# Sequence changes in a nanobody against an armadillo repeat-containing protein

The target is Armadillo repeat-containing protein 8 from *Alexandrium monilatum*, and the sequence shown may be one domain of it. The binder is a nanobody. Residues are numbered sequentially along each chain.

Target sequence: MRSCEAGPRRSVAQAGGIAAVLGGMRAVPEDPVVQEAGCLALRNLSCSKENRKAADELNSDYEILQCMWMHAGSAALQETALDALLVLSLPPEQMAETSALELALHAAELHRVEGLHAKVCRLIMHLGKGGKPARAQLADLAAEDFLRRAERAFPESSQVRDAAESARRVLA

Starting nanobody: EVQLVESGGGLVQAGGSLGLSCSASGLTVENNAMGWYRQAPGKQREFVARIAQFDVTRYADTVKGRFTISRDNAKNTVYLQMNSLKPEDTAVYYCSSRQGGSNTYWGQGTLVTVSS

Predicted structure:
């Protein structure tokens, strides 16, 4: 999975870039190819702080979550959408207010995909950095049990193991 | 401008029921996570219930099984149905939402008093 880099991709660093991507996604919500491309664009644009602020102000989290909900059968879309949510880097308390954890756990139940499971562990870690409301959500959804299930599903994956161990360390 | 207006509070006997409403303007309840919080005298404001995207709901342990959050997107309104009320449910109940960025919006609150 590619990390964020500041640099030459900032040519669409304005709110217009985010708004244009959201407009395209809203026009064809039923097309998983367009939705996946939109989530990837949101993820890449959100690498800049200015675009992250615009994405938050334009409720990009709602659109990403809608993609996950409408296209639960597409493992590639689920992984790309979850990556976009993680790059948005919403405060843990704000992320806990969304349906992100529920949809992410559901995606991992439907798809045995190494990268997807690692990203769900990273979302759990992110929520674990929050206060009581975010941690209560993790307890209500048995997030620590998920960490163990992900490791059992991918016993040879350093990516899953490292993400799960990091999440447990934050939760300790 | 975002406005959240609660209504439906009042005095009710223990074991009774009461329904609260939160009418929203300036934001769309379907697109946003909407919540109920409460504050009893001398206590910190505490979470009661939330309804997130796609009707995903969460409840505080103290109200699970007794309270139900729902919404009517056509009326842009969120509801809290409170059943089996106890004196410890006495509080001012606040509707809340977050819209874009870090801004959290609160209603004025509606008082619920549960007598024994």
């Amino acid at each position: 999975m590619r990390s964020c880099e500041a640099g030459p991709r900032r040519s669409v660093a304005q709110a217009g870039g985010i708004a244009a991507v959201l407009g395209g996604m809203r026009a064809v919500p039923e097309d998983p190819v367009v939705q996946e491309a939109g989530c990837l664009a949101l993820r890449n644009l959100s690498c800049s702080k200015e675009n992250r602020k615009a994405a938050d102000e334009l409720n990009s989290d709602y659109e990403i979550l809608q993609c996950m909900w409408m296209h639960a059968g597409s493992a590639a879309l689920q992984e790309t959408a979850l990556d976009a949510l993680l790059v948005l880097s919403l405060p843990p308390e704000q992320m806990a207010e969304t349906s992100a954890l529920e949809l992410a756990l559901h995606a991992a139940e439907l798809h045995r995909v190494e990268g997807l499971h690692a990203k769900v562990c990273r979302l759990i870690m992110h929520l674990g950095k929050g206060g009581k409301p975010a941690r209560a959500q993790l307890a209500d959804l048995a997030a620590e049990d998920f960490l163990r299930r992900a490791e059992r599903a991918f016993p040879e994956s350093s990516q899953v193991r490292d993400a799960a161990e990091s999440a447990r360390r934050v939760l300790a | 401008e975002v406005q959240l207006v609660e209504s439906g509070g009042g005095l009710v006997q223990a074991g009774g029921s009461l329904g609260l409403s939160c009418s929203a303007s300036g934001l769309t309840v379907e697109n946003n996570a909407m919540g109920w919080y409460r504050q009893a005298p001398g206590k910190q404001r505490e979470f009661v219930a939330r309804i997130a995207q796609f009707d995903v709901t969460r409840y505080a342990d103290t109200v699970k099984g007794r309270f139900t959050i729902s919404r009517d997107n056509a009326k842009n309104t969120v509801y809290l149905q409170m059943n089996s009320l106890k004196p410890e449910d006495t509080a001012v109940y606040y509707c809340s939402s977050r819209q874009g960025g870090s801004n959290t919006y609160w209603g004025q609150g509606t008082l619920v008093t549960v007598s024994s």

All structures here are computed models, and whether a substitution strengthens, weakens or maintains binding is likewise a computed judgement, not a measurement.

## 1. N31L/A52Q/Y59Q

With N31L/A52Q/Y59Q, the association of this binder with the target seems, in the prediction, to deteriorate sharply. The starting sequence remains the working design. In it, N31 of CDR1 only grazes target Y62, while A52 of CDR2 rests against target T98 and S99. Y59, also in CDR2, has no lasting contact with the target. The model cannot place the mutant with confidence, so the new contacts are unknown. The larger glutamine may crowd the spot where the small A52 sits, but the three substitutions are not separated.

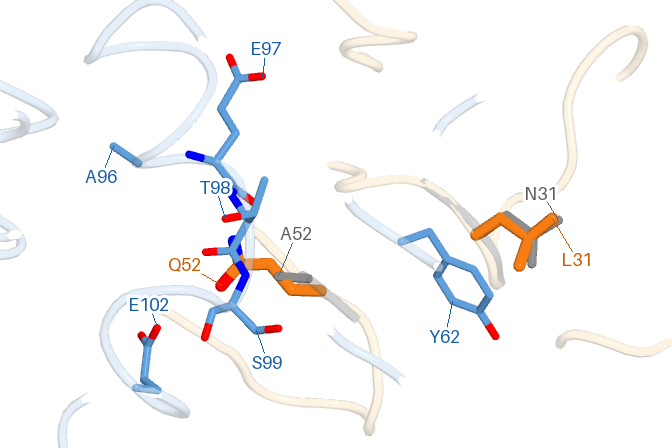
Close-up of N31L and A52Q laid onto the earlier pose, with the old side chains in gray, the new ones in orange and target residues, including Y62, T98 and S99, in blue. In every panel, a dashed line is a polar contact in that particular model; the description keeps to bonds found in a majority of the models.

## 2. F54S

Mutant F54S; the target binding is predicted to be greatly diminished, and the working design is unchanged. F54 lies in CDR2, where its aromatic ring packs against target L65, Q66, W69 and L103. No reliable pose emerges for the serine variant. Because this is a single substitution, the predicted loss belongs to position 54 alone. The likely reason is that serine is small and polar, and so a poor replacement for a large hydrophobic side chain beside leucines and a tryptophan.

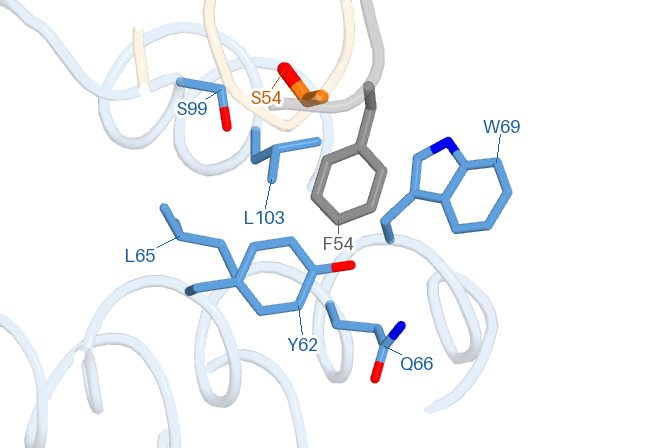
Close-up of F54S laid onto the earlier pose, with target residues L65, Q66, W69 and L103.

## 3. R50H/A52Y/F54N

The R50H/A52Y/F54N variant of the binder loses much of its affinity in the prediction, and the working design stands. All three positions are in CDR2. R50 packs on target E97 and its side chain hydrogen-bonds to the backbone of target A96; A52 touches target T98 and S99; F54 fills the hydrophobic patch around target W69. The mutant's own contacts cannot be read, as its placement is uncertain. Asparagine at 54 is polar and probably suits that patch badly, although the other two substitutions may share the blame.

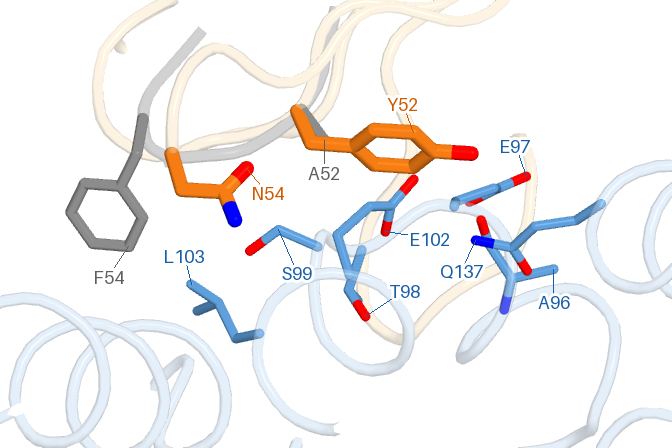
Close-up of A52Y and F54N laid onto the earlier pose, with target residues E97, T98, S99 and L103 among those drawn.

## 4. R58L

By the model's reckoning, the R58L variant is a weaker binder than the running best, which therefore remains the working design. R58, near the end of CDR2, packs on target Q137. What leucine does there is unclear, since the modelled pose is not trustworthy. A plausible reason for the decline is polarity: leucine can lie against Q137 but cannot hydrogen-bond to it through its side chain, and it also gives up the positive charge of arginine.

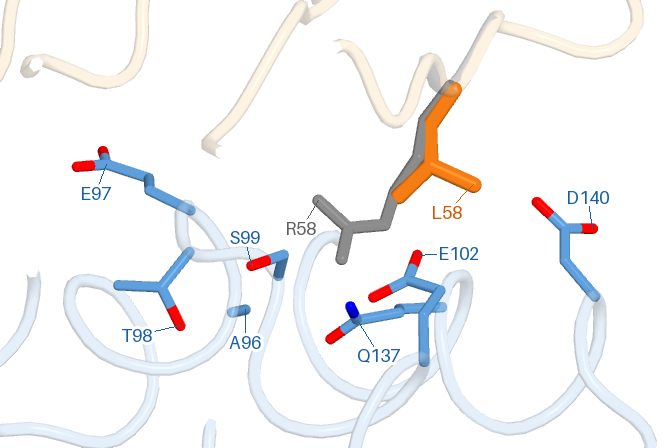
Close-up of R58L laid onto the earlier pose, with target residues E102, Q137 and D140 among those drawn.

## 5. N31I/R58H/Q99K

N31I/R58H/Q99K is predicted to improve binding, and this mutant becomes the working design. In CDR1, N31 merely brushes target Y62, whereas I31 packs on target N59 and Y62. In CDR2, R58 packs on target Q137; H58 keeps that contact and adds hydrogen bonds to target E102 and Q137. In CDR3, neither Q99 nor K99 makes a lasting contact. The gain plausibly reflects the added hydrophobic contact at 31 and the polar contacts at 58, but the model does not show how much each contributes.

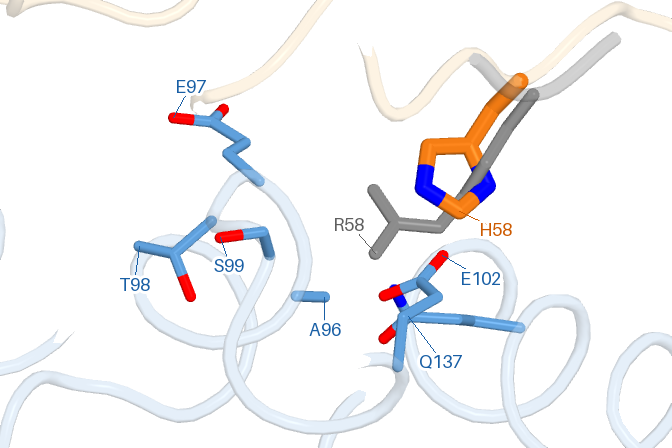
Close-up of R58H, with target residues E102 and Q137 among those drawn.

## 6. G100Y

With G100Y, the association of this binder with the target seems, in the prediction, to deteriorate sharply, and the working design is retained. G100 is in CDR3, where it lies only lightly against target D56 and E57. The tyrosine variant has no dependable pose, so whether the ring finds a partner is unknown. As the only substitution, it carries the whole predicted loss. Tyrosine is far bulkier than glycine, and the likeliest explanation is that this part of the loop has little room for it.

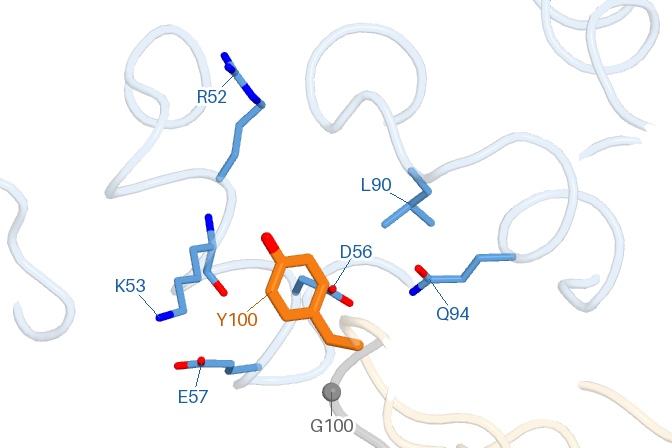
Close-up of G100Y laid onto the earlier pose, with target residues D56, E57, L90 and Q94 among those drawn.

## 7. I31F/A33P

Mutant I31F/A33P; the target binding is predicted to be enhanced, and this mutant becomes the working design. Both positions are in CDR1. F31 packs on target N59 and Y62, just as I31 does, while P33 keeps the contact of A33 with target E97 and adds target T98. Elsewhere, binder E30 now packs on target Y62, R98 reaches target E93, and the backbone of G101 hydrogen-bonds to target Q94. An aromatic ring beside Y62 may help, but the two substitutions are not tested apart.

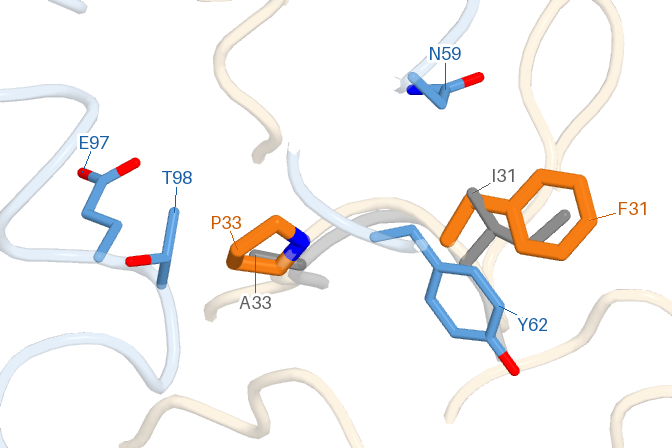
Close-up of I31F and A33P, with target residues N59, Y62, E97 and T98.

## 8. F31L/P33I/R50A

The F31L/P33I/R50A variant of the binder loses much of its affinity in the prediction, so the working design is kept. Before the change, F31 packs on target N59 and Y62, P33 on target E97 and T98, and R50 of CDR2 on target E97. Afterwards the model offers no firm placement. Alanine at 50 removes both the length and the positive charge that face the acidic E97, which may account for part of the loss. The CDR1 substitutions could also contribute.

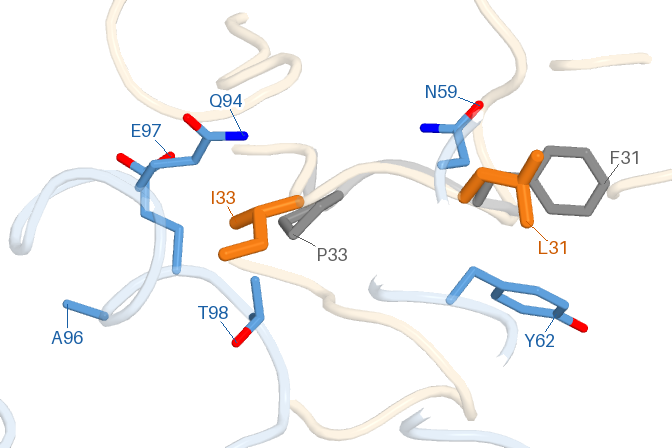
Close-up of F31L and P33I laid onto the earlier pose, with target residues N59, Y62, E97 and T98 among those drawn.

## 9. F31Y/R50Q/F54I

By the model's reckoning, the F31Y/R50Q/F54I variant is a much weaker binder than the running best, and the working design does not change. F31 packs on target N59 and Y62, R50 on target E97, and F54 on target Y62, L65, Q66, W69 and L103. None of the replacements can be assigned contacts reliably. Glutamine at 50 has no charge to set against E97, a plausible cost. Tyrosine at 31 and isoleucine at 54 are milder changes, but neither can be cleared here.

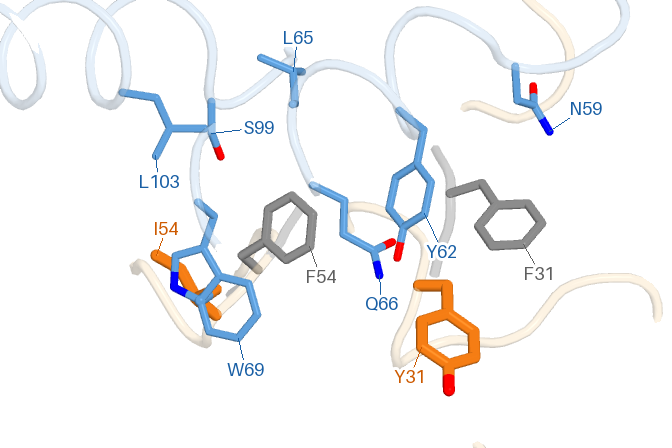
Close-up of F31Y and F54I, with target residues N59, Y62, L65, W69 and L103 among those drawn.

## 10. N32E/R50N/F54A

N32E/R50N/F54A is predicted to weaken binding severely, leaving the working design in place. N32 of CDR1 hydrogen-bonds to target N59, R50 packs on target E97, and F54 covers the patch formed by target Y62, L65, Q66, W69 and L103. The mutant's pose is too uncertain to show what replaces these contacts. Alanine at 54 is too small to cover so wide a patch, which probably matters, though the losses at 32 and 50 are mixed in with it.

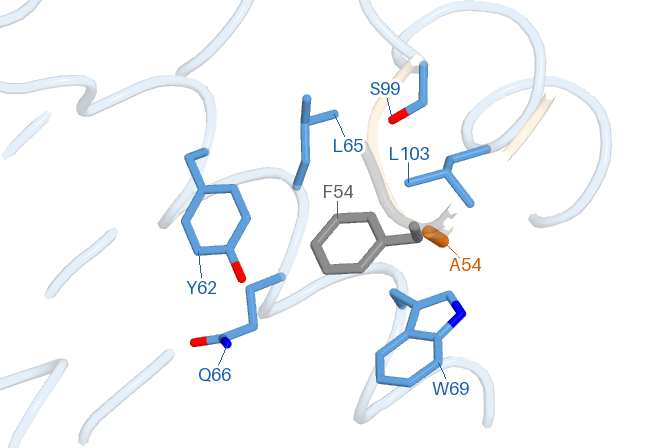
Close-up of F54A laid onto the earlier pose, with target residues Y62, L65, Q66, W69 and L103 among those drawn.

## 11. R50P/R98Q

With R50P/R98Q, the association of this binder with the target seems, in the prediction, to deteriorate sharply, and the working design carries on. R50 packs on target E97. R98, in CDR3, packs on target E93, Q94 and E97 and forms a salt bridge with E97. The model does not settle on a pose for the mutant. Both substitutions remove a positive charge next to acidic target residues, and this is the likeliest reason, though the share of each is unknown.

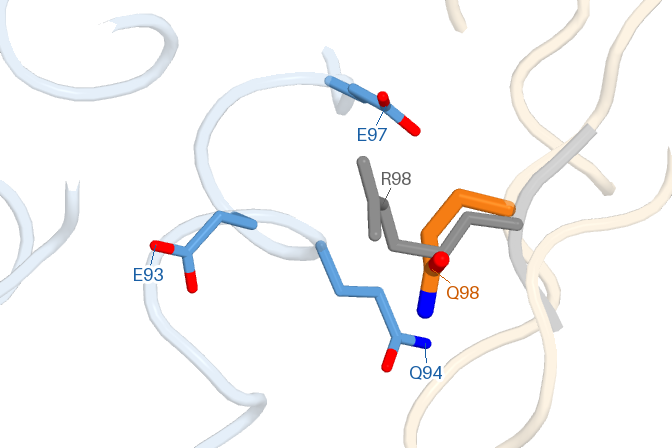
Close-up of R98Q laid onto the earlier pose, with target residues E93, Q94 and E97.

## 12. G100P/G101Y

Mutant G100P/G101Y; the target binding is predicted to be diminished, and the working design stays as it is. In CDR3, P100 packs on target D56, L90 and Q94, where G100 hardly meets D56. Y101 packs on target P91 and its side chain hydrogen-bonds to the backbone of target S89, while the hydrogen bond from the backbone of G101 to target Q94 disappears. R98 also loses its packing on target E93 and E97. The new contacts apparently do not make up for this weakened arginine contact.

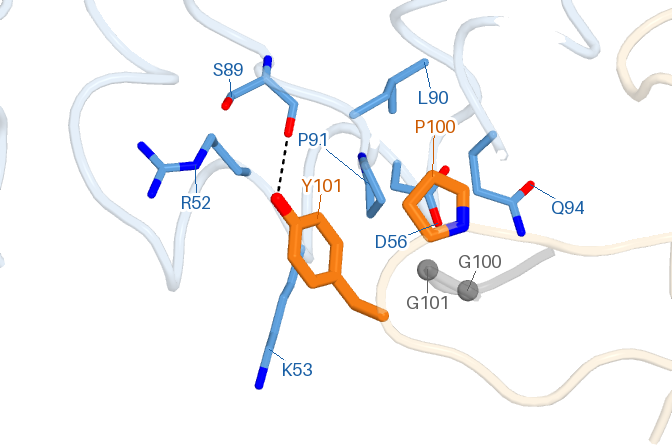
Close-up of G100P and G101Y, with target residues D56, S89, L90, P91 and Q94 among those drawn.

## 13. E30Y/N32Y/R50K

The E30Y/N32Y/R50K variant of the binder loses much of its affinity in the prediction, and the working design is not replaced. K50 still packs on target E97, and its side chain hydrogen-bonds to the backbone of target A96. In CDR1, however, E30 gives up its hydrogen bond and packing with target Y62, and Y30 finds no lasting partner. N32 loses its hydrogen bond to target N59, and Y32 packs on Y62 instead. The whole pose shifts: F31 leaves N59, P33 exchanges target T98 for Y62, and A52 leaves target S99. Losing the polar CDR1 contacts is a plausible cause.

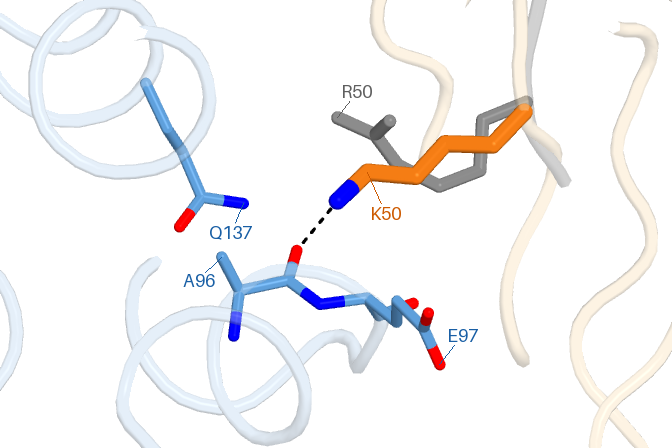
Close-up of R50K, with target residues A96, E97 and Q137.

## 14. R98K/S102L

By the model's reckoning, the R98K/S102L variant is a weaker binder than the running best, so the working design holds its place. K98 keeps the salt bridge with target E97 and the packing on target E93 and E97, but no longer touches target Q94. Position 102, also in CDR3, has no lasting contact before or after. Two side-chain hydrogen bonds appear, from Q53 to target D61 and from K99 to the backbone of target D56. The contacts therefore explain the decline only weakly; the lost packing on Q94 is the one visible cost.

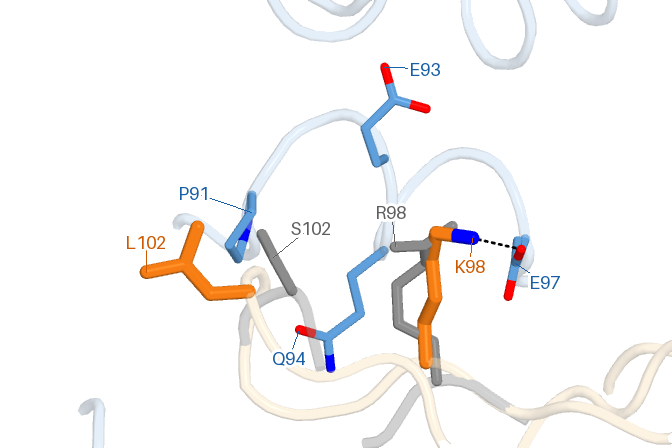
Close-up of R98K and S102L, with target residues P91, E93, Q94 and E97.

## 15. F54M

F54M is predicted to improve binding, and this mutant becomes the working design. M54 keeps the packing of F54 on target Y62, Q66 and W69 but gives up target L65 and L103. Its neighbour Q53 gains two hydrogen bonds, one to target D61 and one from its backbone to target S99. Methionine is still large and hydrophobic, which suits the patch, and the extra hydrogen bonds of Q53 may outweigh the lost packing.

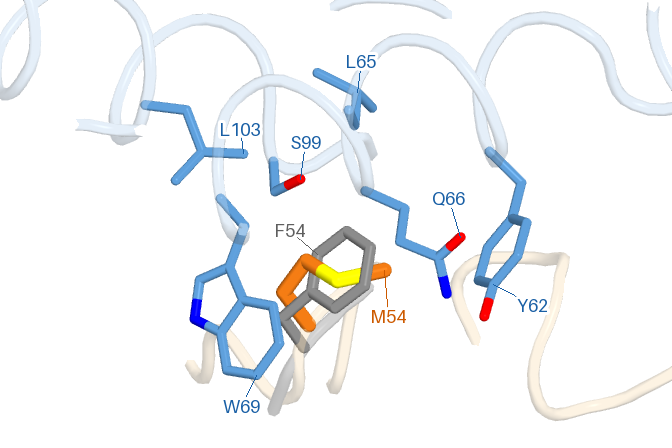
Close-up of F54M, with target residues Y62, L65, Q66, W69, S99 and L103.

## 16. R98E/K99T

With R98E/K99T, the association of this binder with the target seems, in the prediction, to deteriorate sharply, and the working design is left unaltered. R98 packs on target Q94 and E97 and forms a salt bridge with E97; K99 lies loosely near target E57. The mutant has no pose that can be relied on. Glutamate at 98 would place a negative charge among acidic target residues, so repulsion is the likely reason. K99T also removes a positive charge, and its share is not isolated.

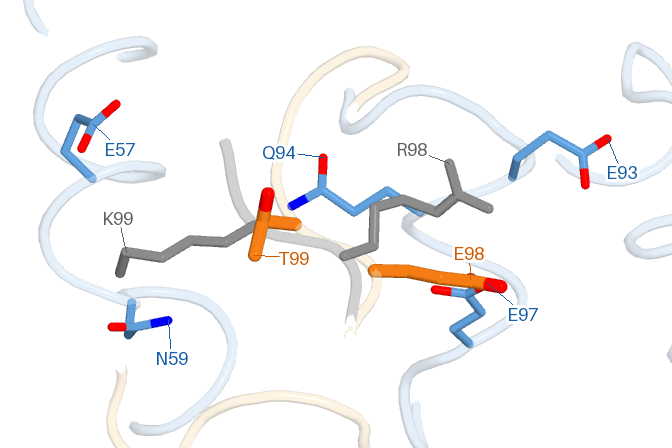
Close-up of R98E and K99T laid onto the earlier pose, with target residues E57, E93, Q94 and E97 among those drawn.

## The final design

The best design overall is the F54M mutant from section 15. It differs from the starting nanobody by N31F, A33P, F54M, R58H and Q99K, and is predicted to bind far better.

Final nanobody: EVQLVESGGGLVQAGGSLGLSCSASGLTVEFNPMGWYRQAPGKQREFVARIAQMDVTHYADTVKGRFTISRDNAKNTVYLQMNSLKPEDTAVYYCSSRKGGSNTYWGQGTLVTVSS

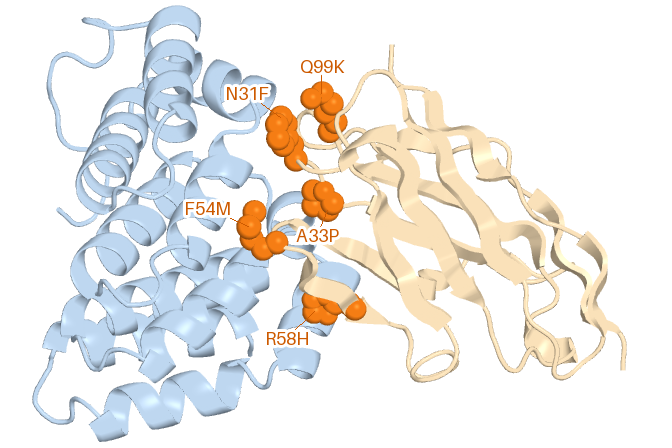
The whole final complex, with the target in pale blue, the binder in pale orange and the side chains that differ from the start as orange spheres.

## What this target wants from a binder

The predictions favor a binder that sets a hydrophobic side chain against one part of the site and positive charge against another. Position 54 is the clearest case. It faces target Y62, Q66 and W69 and needs a large hydrophobic side chain: methionine is preferred to phenylalanine, and serine alone is heavily penalized. Asparagine, alanine and isoleucine also appear in much weaker mutants, but always with other substitutions.

Position 98 favors arginine, which meets target Q94 and the acidic E97. Glutamine and glutamate are best avoided there, and even lysine appears in a weaker mutant, though none of these is tested alone. Position 50 also faces E97, and every mutant that replaces its arginine is predicted to be much weaker. Since lysine keeps the E97 contact and still appears in such a mutant, charge alone may not be enough, or its partner substitutions may be responsible.

In CDR1, phenylalanine at 31 and proline at 33 belong to the best design, beside target Y62 and T98 respectively. E30 and N32 are worth keeping for their hydrogen bonds to target Y62 and N59, though with less certainty. At 58, histidine can hydrogen-bond to target E102, whereas leucine alone is unfavorable. Small A52 fits against target T98 and S99, and the larger residues tried there appear only in much weaker mutants. Finally, G100 is best left as glycine: tyrosine alone is strongly disfavored, and proline, tested together with G101Y, also accompanies a loss.